# Fitting a minibinder to the strands of SepF

How does a small protein grip a sheet? The site on the cell division protein SepF presents hydrophobic side chains, charged neighbours and backbone groups able to form hydrogen bonds, and a partner must compete with water for the polar ones.

The target sequence: MVKQLIEKLKGIKGKIMQPKEGGSSEEFVELEPIPKKPAAKIYCEKYTLEEFEDVKYILNALRTGYVITIINIKPLAEKSRVELQRAINKIKKTTETLDGQVIAIDEDWVIAAPGFVEIRKGQKGSVE

The starting 63-residue minibinder: SEEEEARERAAARRLLRFILRIIRDPDGDGARPPVTITPPVLRAFFRVARESGYGAYEDPRFN

In silico complex, binder last:
């Protein structure tokens, strides 16, 4: 339950530090270790599964923690149901590991997105 | 609050429409979503998508 998070989104305009200045300054917020990435931005990227091996690009995108994958499964589905099921299982498993969600849209599309636990970025000891 | 939920649902519906356009738009590569995607908006997106009749990852087509 993160009502503080919602208050932050709503209160960004209500910052008390700018009652009359007009806010034309280039404000930047430096938070130690968490906001290393300046854009905690989530991207949508379209993928097409033509072969089973294409799944690796989708998994790599999901593991960044910032990509919603929009996946056209039709070519692989027409080629091999067995390979499609294996690809979908890998996507589901990886997405679940990332605390994300997967849905099917229409007959030929899958949407998979990661959770947000990867935003902290402290889990591997990478120094970046 | 009800206001926050309404905003999150509205953003989620816009995200869903955007994704459906990507799916249907032959030149839709690289378009940017019309909303900022935050964790609450993304969670609302999946709820809205399921309410709109789209399947969960446990859809039988994927078993």
């Amino acid at each position: 339950m993160v009502k503080q998070l919602i208050e932050k989104l709503k209160g960004i305009k209500g910052k008390i530090m700018q009652p009359k200045e007009g806010g034309s300054s280039e404000e930047f917020v430096e938070l130690e270790p968490i906001p290393k990435k300046p854009a905690a931005k989530i991207y949508c990227e379209k993928y097409t599964l033509e072969e089973f091996e294409d799944v690796k690009y989708i998994l790599n995108a999901l593991r960044t923690g910032y990509v919603i994958t929009i996946i056209n499964i039709k070519p692989l589905a027409e080629k091999s149901r067995v390979e499609l099921q294996r690809a979908i299982n890998k996507i589901k498993k990886t997405t679940e590991t990332l605390d994300g969600q997967v849905i099917a849209i229409d007959e030929d599309w899958v949407i998979a997105a990661p959770g947000f636990v990867e935003i902290r970025k402290g889990q591997k000891g990478s120094v970046e | 609050s009800e206001e926050e939920e309404a905003r999150e649902r509205a953003a989620a519906r816009r995200l869903l429409r955007f994704i459906l356009r990507i799916i249907r738009d032959p030149d839709g590569d690289g378009a940017r979503p019309p909303v900022t995607i935050t964790p609450p908006v993304l969670r609302a997106f999946f709820r809205v998508a399921r309410e709109s009749g789209y399947g969960a990852y446990e859809d039988p087509r994927f078993n």

All structures and binding outcomes here are computed, not measured. Each variant is made from the running best, and its mutations carry forward only if it scores higher. Target residues are introduced with "SepF"; all others belong to the binder.

## F45->H, F46->L, R61->F

In the second helix, F45 rests on SepF I103 and I111, and F46 on SepF Q101, V102, I103 and A113. Loop residue R61 grazes SepF E107. What happens when all three change?

Result: The variant scores far below the running best. It yields no reliable pose, so lost aromatic packing is only a plausible explanation.

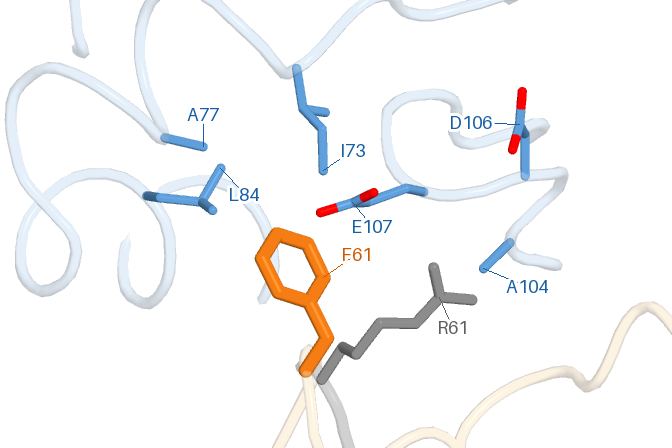
R61->F overlaid on the earlier pose, old side chain gray and new orange, with SepF I73, L84 and E107 in blue. Each close-up shows one of several predicted models, with close polar atoms joined by dashes; the text goes by what most predictions agree on, which may be fewer bonds.

## L20->I, F46->Y

L20, in the first helix, skims SepF I105, while F46 lies against SepF V102 and its neighbours. How do a shifted branch and an added hydroxyl fare?

Result: The modelled interaction gets weaker. Y46 hydrogen-bonds to the backbone of SepF A113, but the pose shifts, and L42 and F45 lose some packing. The new bond may not repay that disturbance.

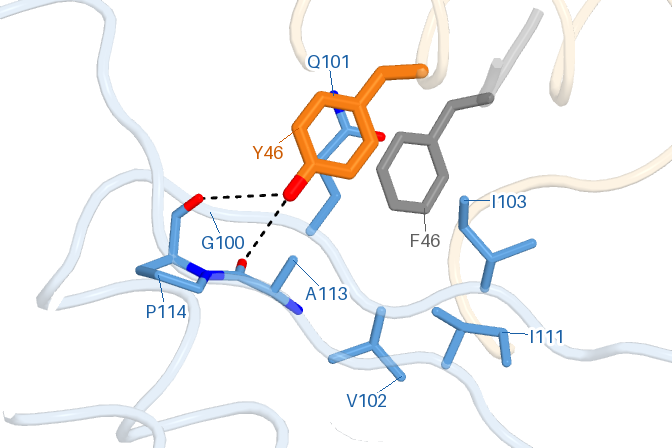
F46->Y among SepF Q101, I103 and A113.

## E4->R, I37->K

Helical E4 has no lasting partner, and strand residue I37 sits against SepF I42 and I68. What does positive charge do here?

Result: This variant is predicted to bind worse. R4 stays unengaged, and K37 only brushes SepF A40 and I42. Lysine probably suits this hydrophobic patch poorly.

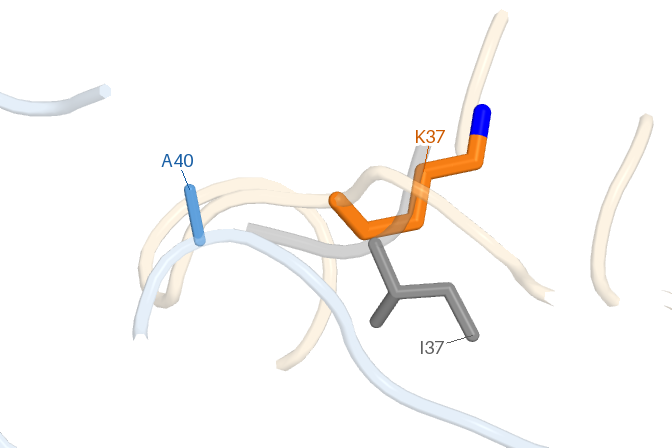
I37->K near SepF A40, with the old binder overlaid on the new pose.

## G28->L, R61->L

In the loops, G28 makes no consistent contact and R61 just reaches SepF E107. What comes of two leucines?

Result: The variant scores above the running best and replaces it. In a shifted pose, the backbone of L28 hydrogen-bonds to SepF K46, as does that of I22, while L61 meets SepF L84. Either mutation could be responsible.

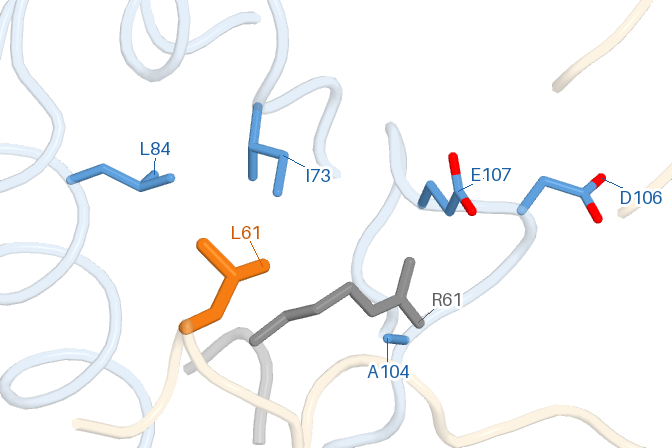
R61->L with SepF I73, L84 and E107.

## I22->F, A49->G, L61->T

In the helices, I22 contacts SepF K46 and I70, and A49 grazes SepF I103. L61 touches SepF L84. What if one side chain grows and two shrink?

Result: The modelled interaction gets much weaker. F22 keeps the same partners, while T61 disengages. The contacts hardly explain so large a drop; glycine may destabilize the second helix.

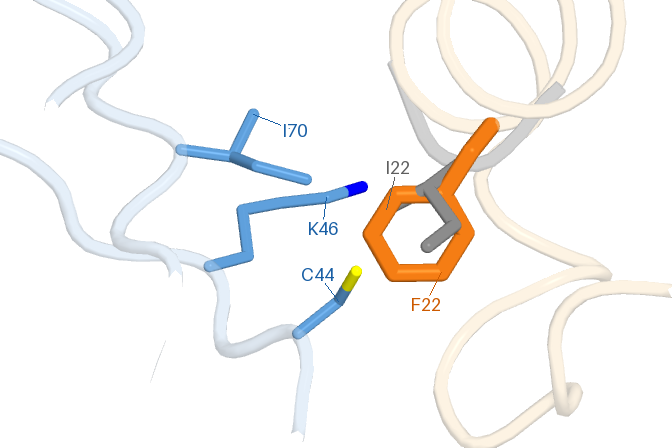
I22->F beside SepF C44, K46 and I70.

## I19->R, L28->W, A31->S

Helical I19 leans on SepF I70 and I111. The loop backbones of L28 and A31 hydrogen-bond to SepF K46 and C44, respectively. How does this trio fare?

Result: Predicted binding is far worse, and no dependable pose emerges. Placing arginine's charge among isoleucines is a likely cause, though it is not tested alone.

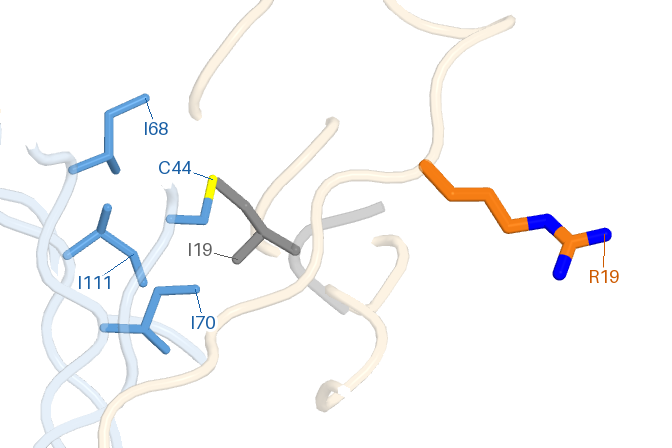
I19->R overlaid on the earlier pose, with SepF C44, I68, I70 and I111.

## L15->F, L16->F, R32->V

In the first helix, L15 skims SepF C44 and I68, and L16 skims SepF I105. Loop residue R32 lies on SepF Y43, near the like charge of SepF K41. What does more hydrophobic surface do?

Result: It scores far below the running best. F15 packs more closely, but V32 loses touch with the target. Losing arginine's reach may matter, as may crowding from adjacent rings.

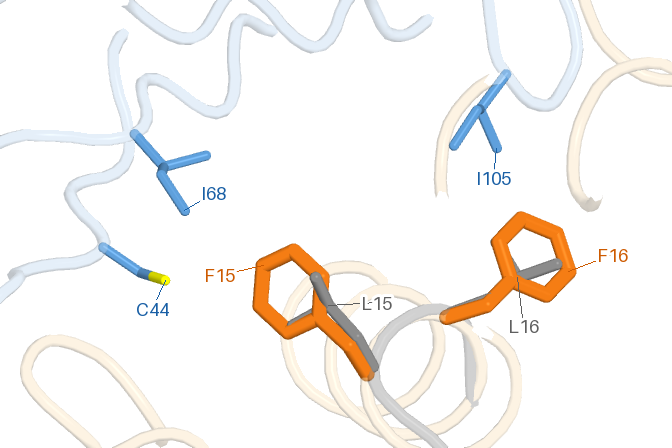
L15->F and L16->F with SepF C44, I68 and I105, the old binder overlaid on the new pose.

## L28->I, Y57->R, L61->E

L28 bonds through its backbone to SepF K46. In the last loop, Y57 covers SepF I88 and A104, and L61 meets SepF L84. What happens when that loop gains charges?

Result: The modelled interaction is about unchanged, so the running best stays. I28 keeps the backbone bond, while R57 and E61 disengage. The packing of Y57 and L61 therefore looks dispensable.

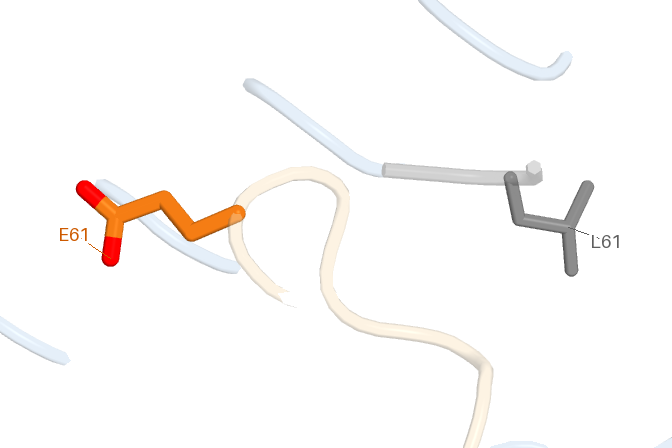
L61->E, with the old binder overlaid on the new pose and no target residue near enough to draw.

## E8->D, P33->V, G55->A

Helical E8 has no regular partner, strand residue P33 rests on SepF C44, and loop residue G55 pairs its backbone with SepF A104. What follows from three small changes?

Result: The modelled interaction gets stronger, and this becomes the running best. V33 touches SepF E26 and forms a backbone hydrogen bond with SepF C44. The pose shifts, bringing R14 and L15 against SepF F28, and F18 against SepF E27. Valine supplies the backbone NH that proline lacks, which may aid strand pairing, although no mutation is isolated.

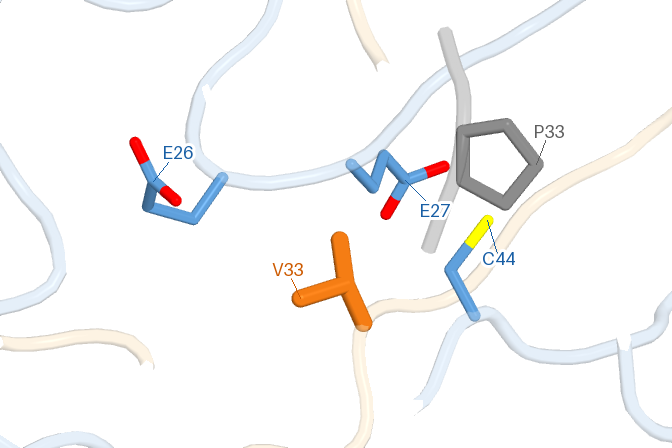
P33->V with SepF E26, E27 and C44, the old binder overlaid on the new pose.

## R14->K, D29->N, A56->L

R14 lies on SepF F28. In the loops, D29 forms a salt bridge with SepF K46, and A56 pairs with the backbone of SepF A104. How are these substitutions received?

Result: The variant is predicted to bind worse. K14 disengages, N29 trades the salt bridge for a hydrogen bond, and L56 packs without backbone pairing. Each loss may contribute.

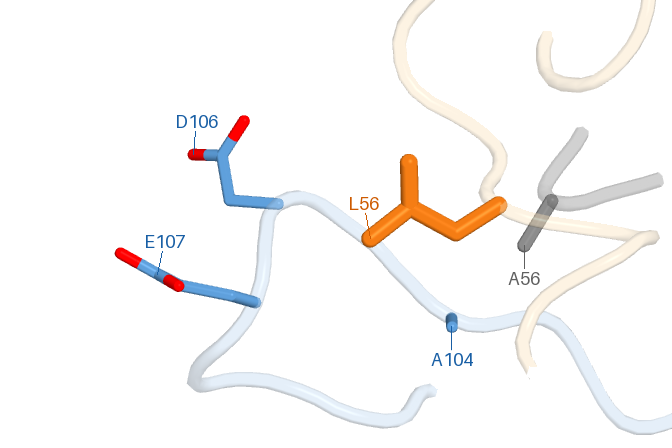
A56->L beside SepF A104, D106 and E107.

## T38->S, S52->E

Just past the strand, T38 hydrogen-bonds to SepF E30 and nestles against SepF E30 and A39. Loop residue S52 is unengaged. Do a methyl group and a charge matter?

Result: This pair scores below the running best. S38 bonds to SepF E32 instead, E52 finds no partner, and R14 and L15 leave SepF F28. Threonine's methyl may help position this target loop.

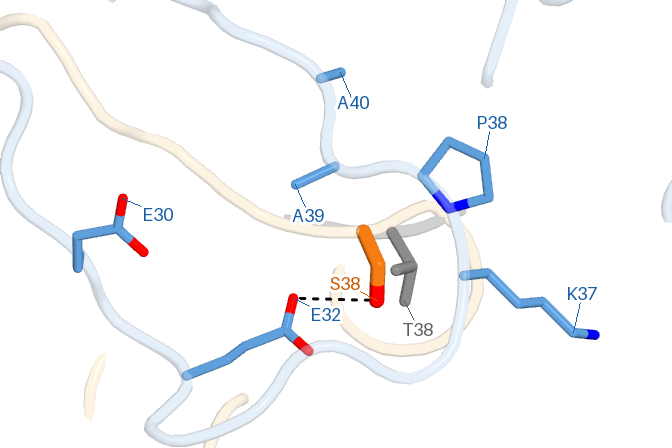
T38->S with SepF E30, E32 and A39.

## L28->M, V33->T, T36->P

L28 and V33 both touch SepF E26, while strand residue T36 pairs its backbone with SepF F28 and E30. What happens when the strand and its preceding loop change?

Result: The modelled interaction weakens. T33 keeps its backbone bond, but both contacts with SepF E26 go and P36 disengages. Proline cannot donate a backbone hydrogen bond, which probably contributes.

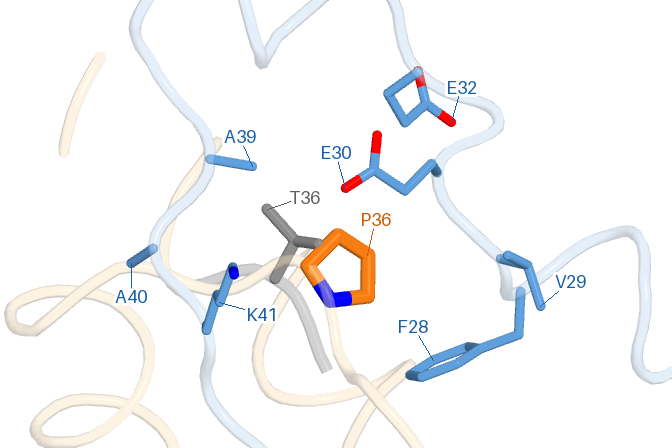
T36->P alongside SepF F28, V29 and E30.

## D27->A, A31->P

D27 has no stable target contact, and A31 brushes SepF C44, E45 and K46. How does a stiffer, less acidic loop perform?

Result: Predicted binding is worse. P31 grazes only SepF C44, and F18 leaves SepF E27 and F28. A changed loop shape may be shifting the pose.

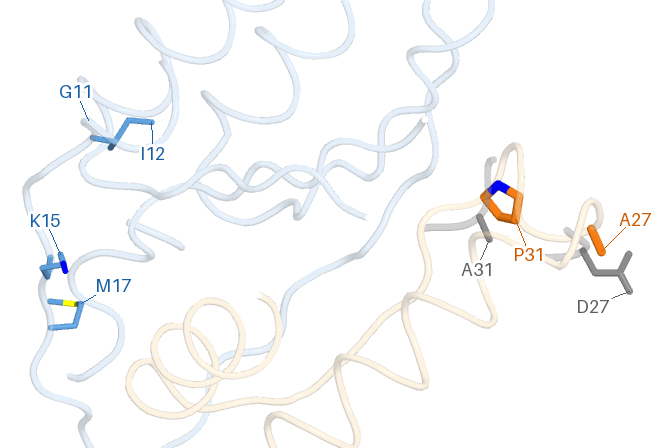
A31->P and D27->A with SepF G11, I12, K15 and M17.

## T38->S, Y57->E

T38 holds SepF E30, whereas Y57 now has no lasting contact. How does serine fare with a different companion?

Result: The variant scores below the running best. E57 is unengaged, S38 again turns to SepF E32, and R14 and L15 again leave SepF F28. The repetition points toward T38->S without proving it.

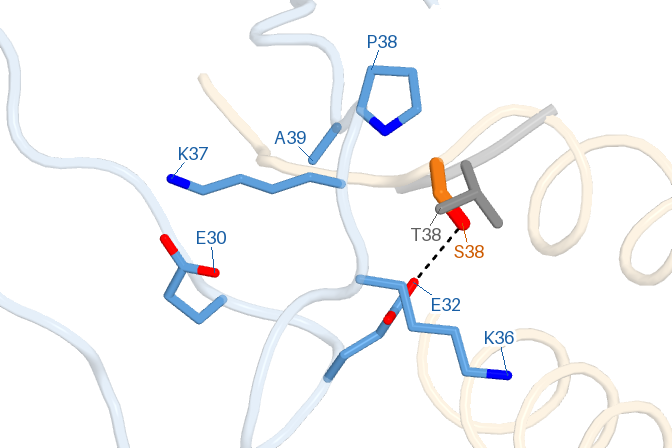
T38->S near SepF E30, E32 and K37.

## A11->G, R17->P

Within the first helix, A11 lightly touches SepF F28 and E30, and R17 has no consistent partner. How much do such peripheral positions count?

Result: The modelled interaction becomes far weaker. Neither new residue engages, and R14 and L15 lose SepF F28. Glycine and proline both disfavor helices, so damage to the fold is likely.

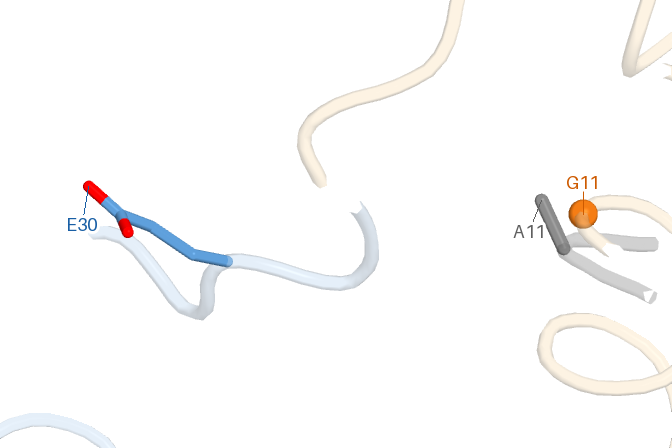
A11->G near SepF E30.

## D27->A, V33->Y

D27 is unengaged, while V33 touches SepF E26 and pairs with SepF C44. What does an aromatic ring do on the strand?

Result: This variant is predicted to bind far worse. Y33 retains the backbone bond but loses SepF E26, and I22 slips from SepF C44. The ring may fit poorly, though D27->A could share the blame.

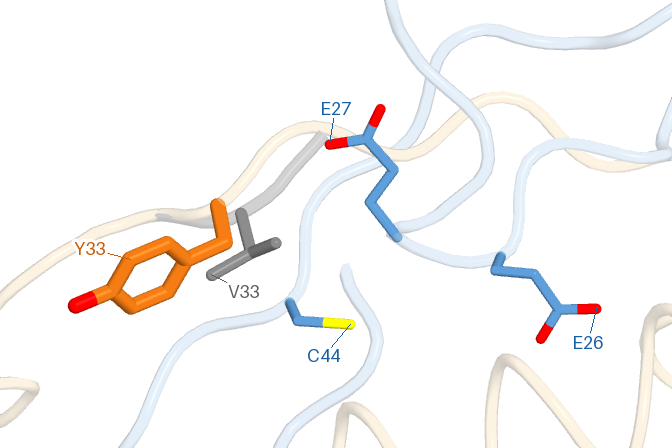
V33->Y with SepF E26, E27 and C44.

## D27->A, L28->D

L28 rests on SepF E26, next to the partnerless D27. What if the negative charge moves one position along?

Result: It scores below the running best. D28 makes a backbone hydrogen bond to SepF K46 but gives up SepF E26, possibly through repulsion between the acids.

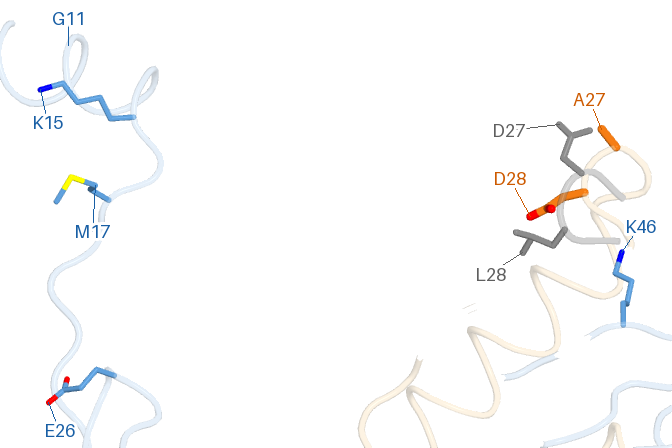
L28->D and D27->A with SepF K15, E26 and K46.

## F18->M, R32->Q, V41->I

F18 covers SepF E27 and F28, R32 forms a salt bridge with SepF E45, and helical V41 touches SepF E30. How do moderate substitutions fare?

Result: The modelled interaction gets weaker. M18 and I41 disengage, while Q32 keeps its packing but replaces the salt bridge with a hydrogen bond. A looser hold on the target loop may contribute.

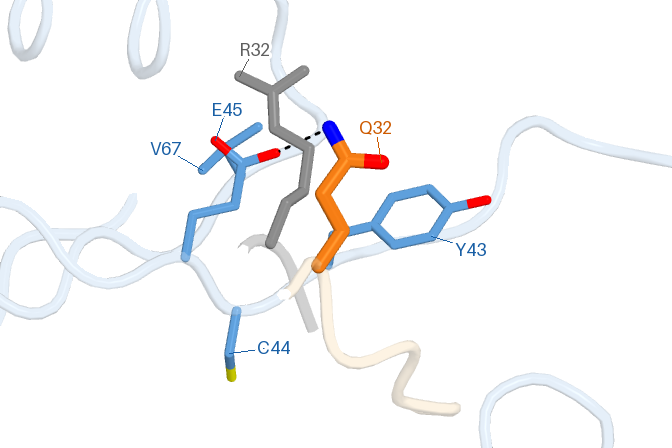
R32->Q beside SepF Y43, C44 and E45.

## L28->D, A55->K

L28 contacts SepF E26, and A55 skims SepF I103 and A104. What happens with a charge in each loop?

Result: Predicted binding is much worse. D28 lies against SepF K46, K55 has no partner, and R14 and L15 leave SepF F28. The drop exceeds that of the other L28->D variant, suggesting a cost from lysine.

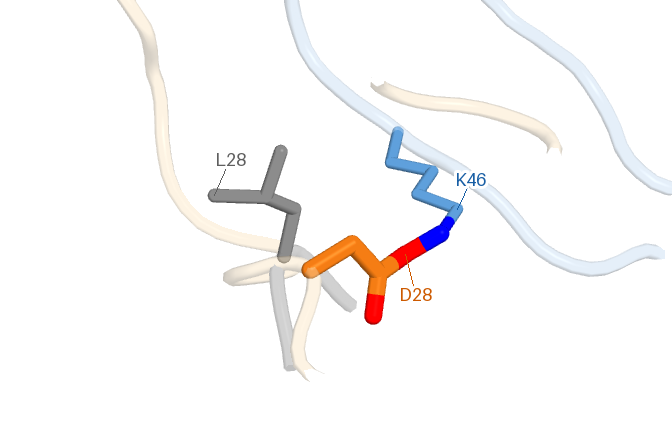
L28->D near SepF K46, with the old binder overlaid on the new pose.

## What SepF asks of a binder

The overall best carries E8->D, G28->L, P33->V, G55->A and R61->L. It scores far above the start, with a confidently predicted interface.

Its sequence: SEEEEARDRAAARRLLRFILRIIRDPDLDGARVPVTITPPVLRAFFRVARESGYAAYEDPLFN

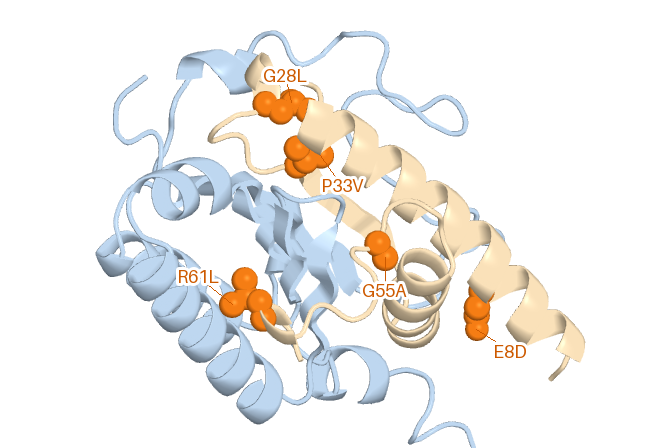
The final complex, target pale blue and binder pale orange, with side chains that differ from the start as orange spheres.

The predictions favor hydrophobic side chains over the target's sheet: I19, I22 and I23 around SepF I70, I37 on SepF I42, and L42, F45 and F46 across SepF I68, I103, I111 and A113.

They also favor a strand, V33 to I37, that pairs with both the sheet at SepF A40, I42 and C44 and the loop at SepF F28 and E30. That loop is further held by the long side chain of R14, hydrophobic L15 and L28, aromatic F18 and hydrogen-bonding T38. Acidic D29 and basic R32 complement SepF K46 and E45, respectively.

The models disfavor charges at positions 19, 28, 37 and 55, glycine or proline introduced within helices, proline in the pairing strand, and serine at 38. Since every variant combines mutations, each of these lessons remains an inference.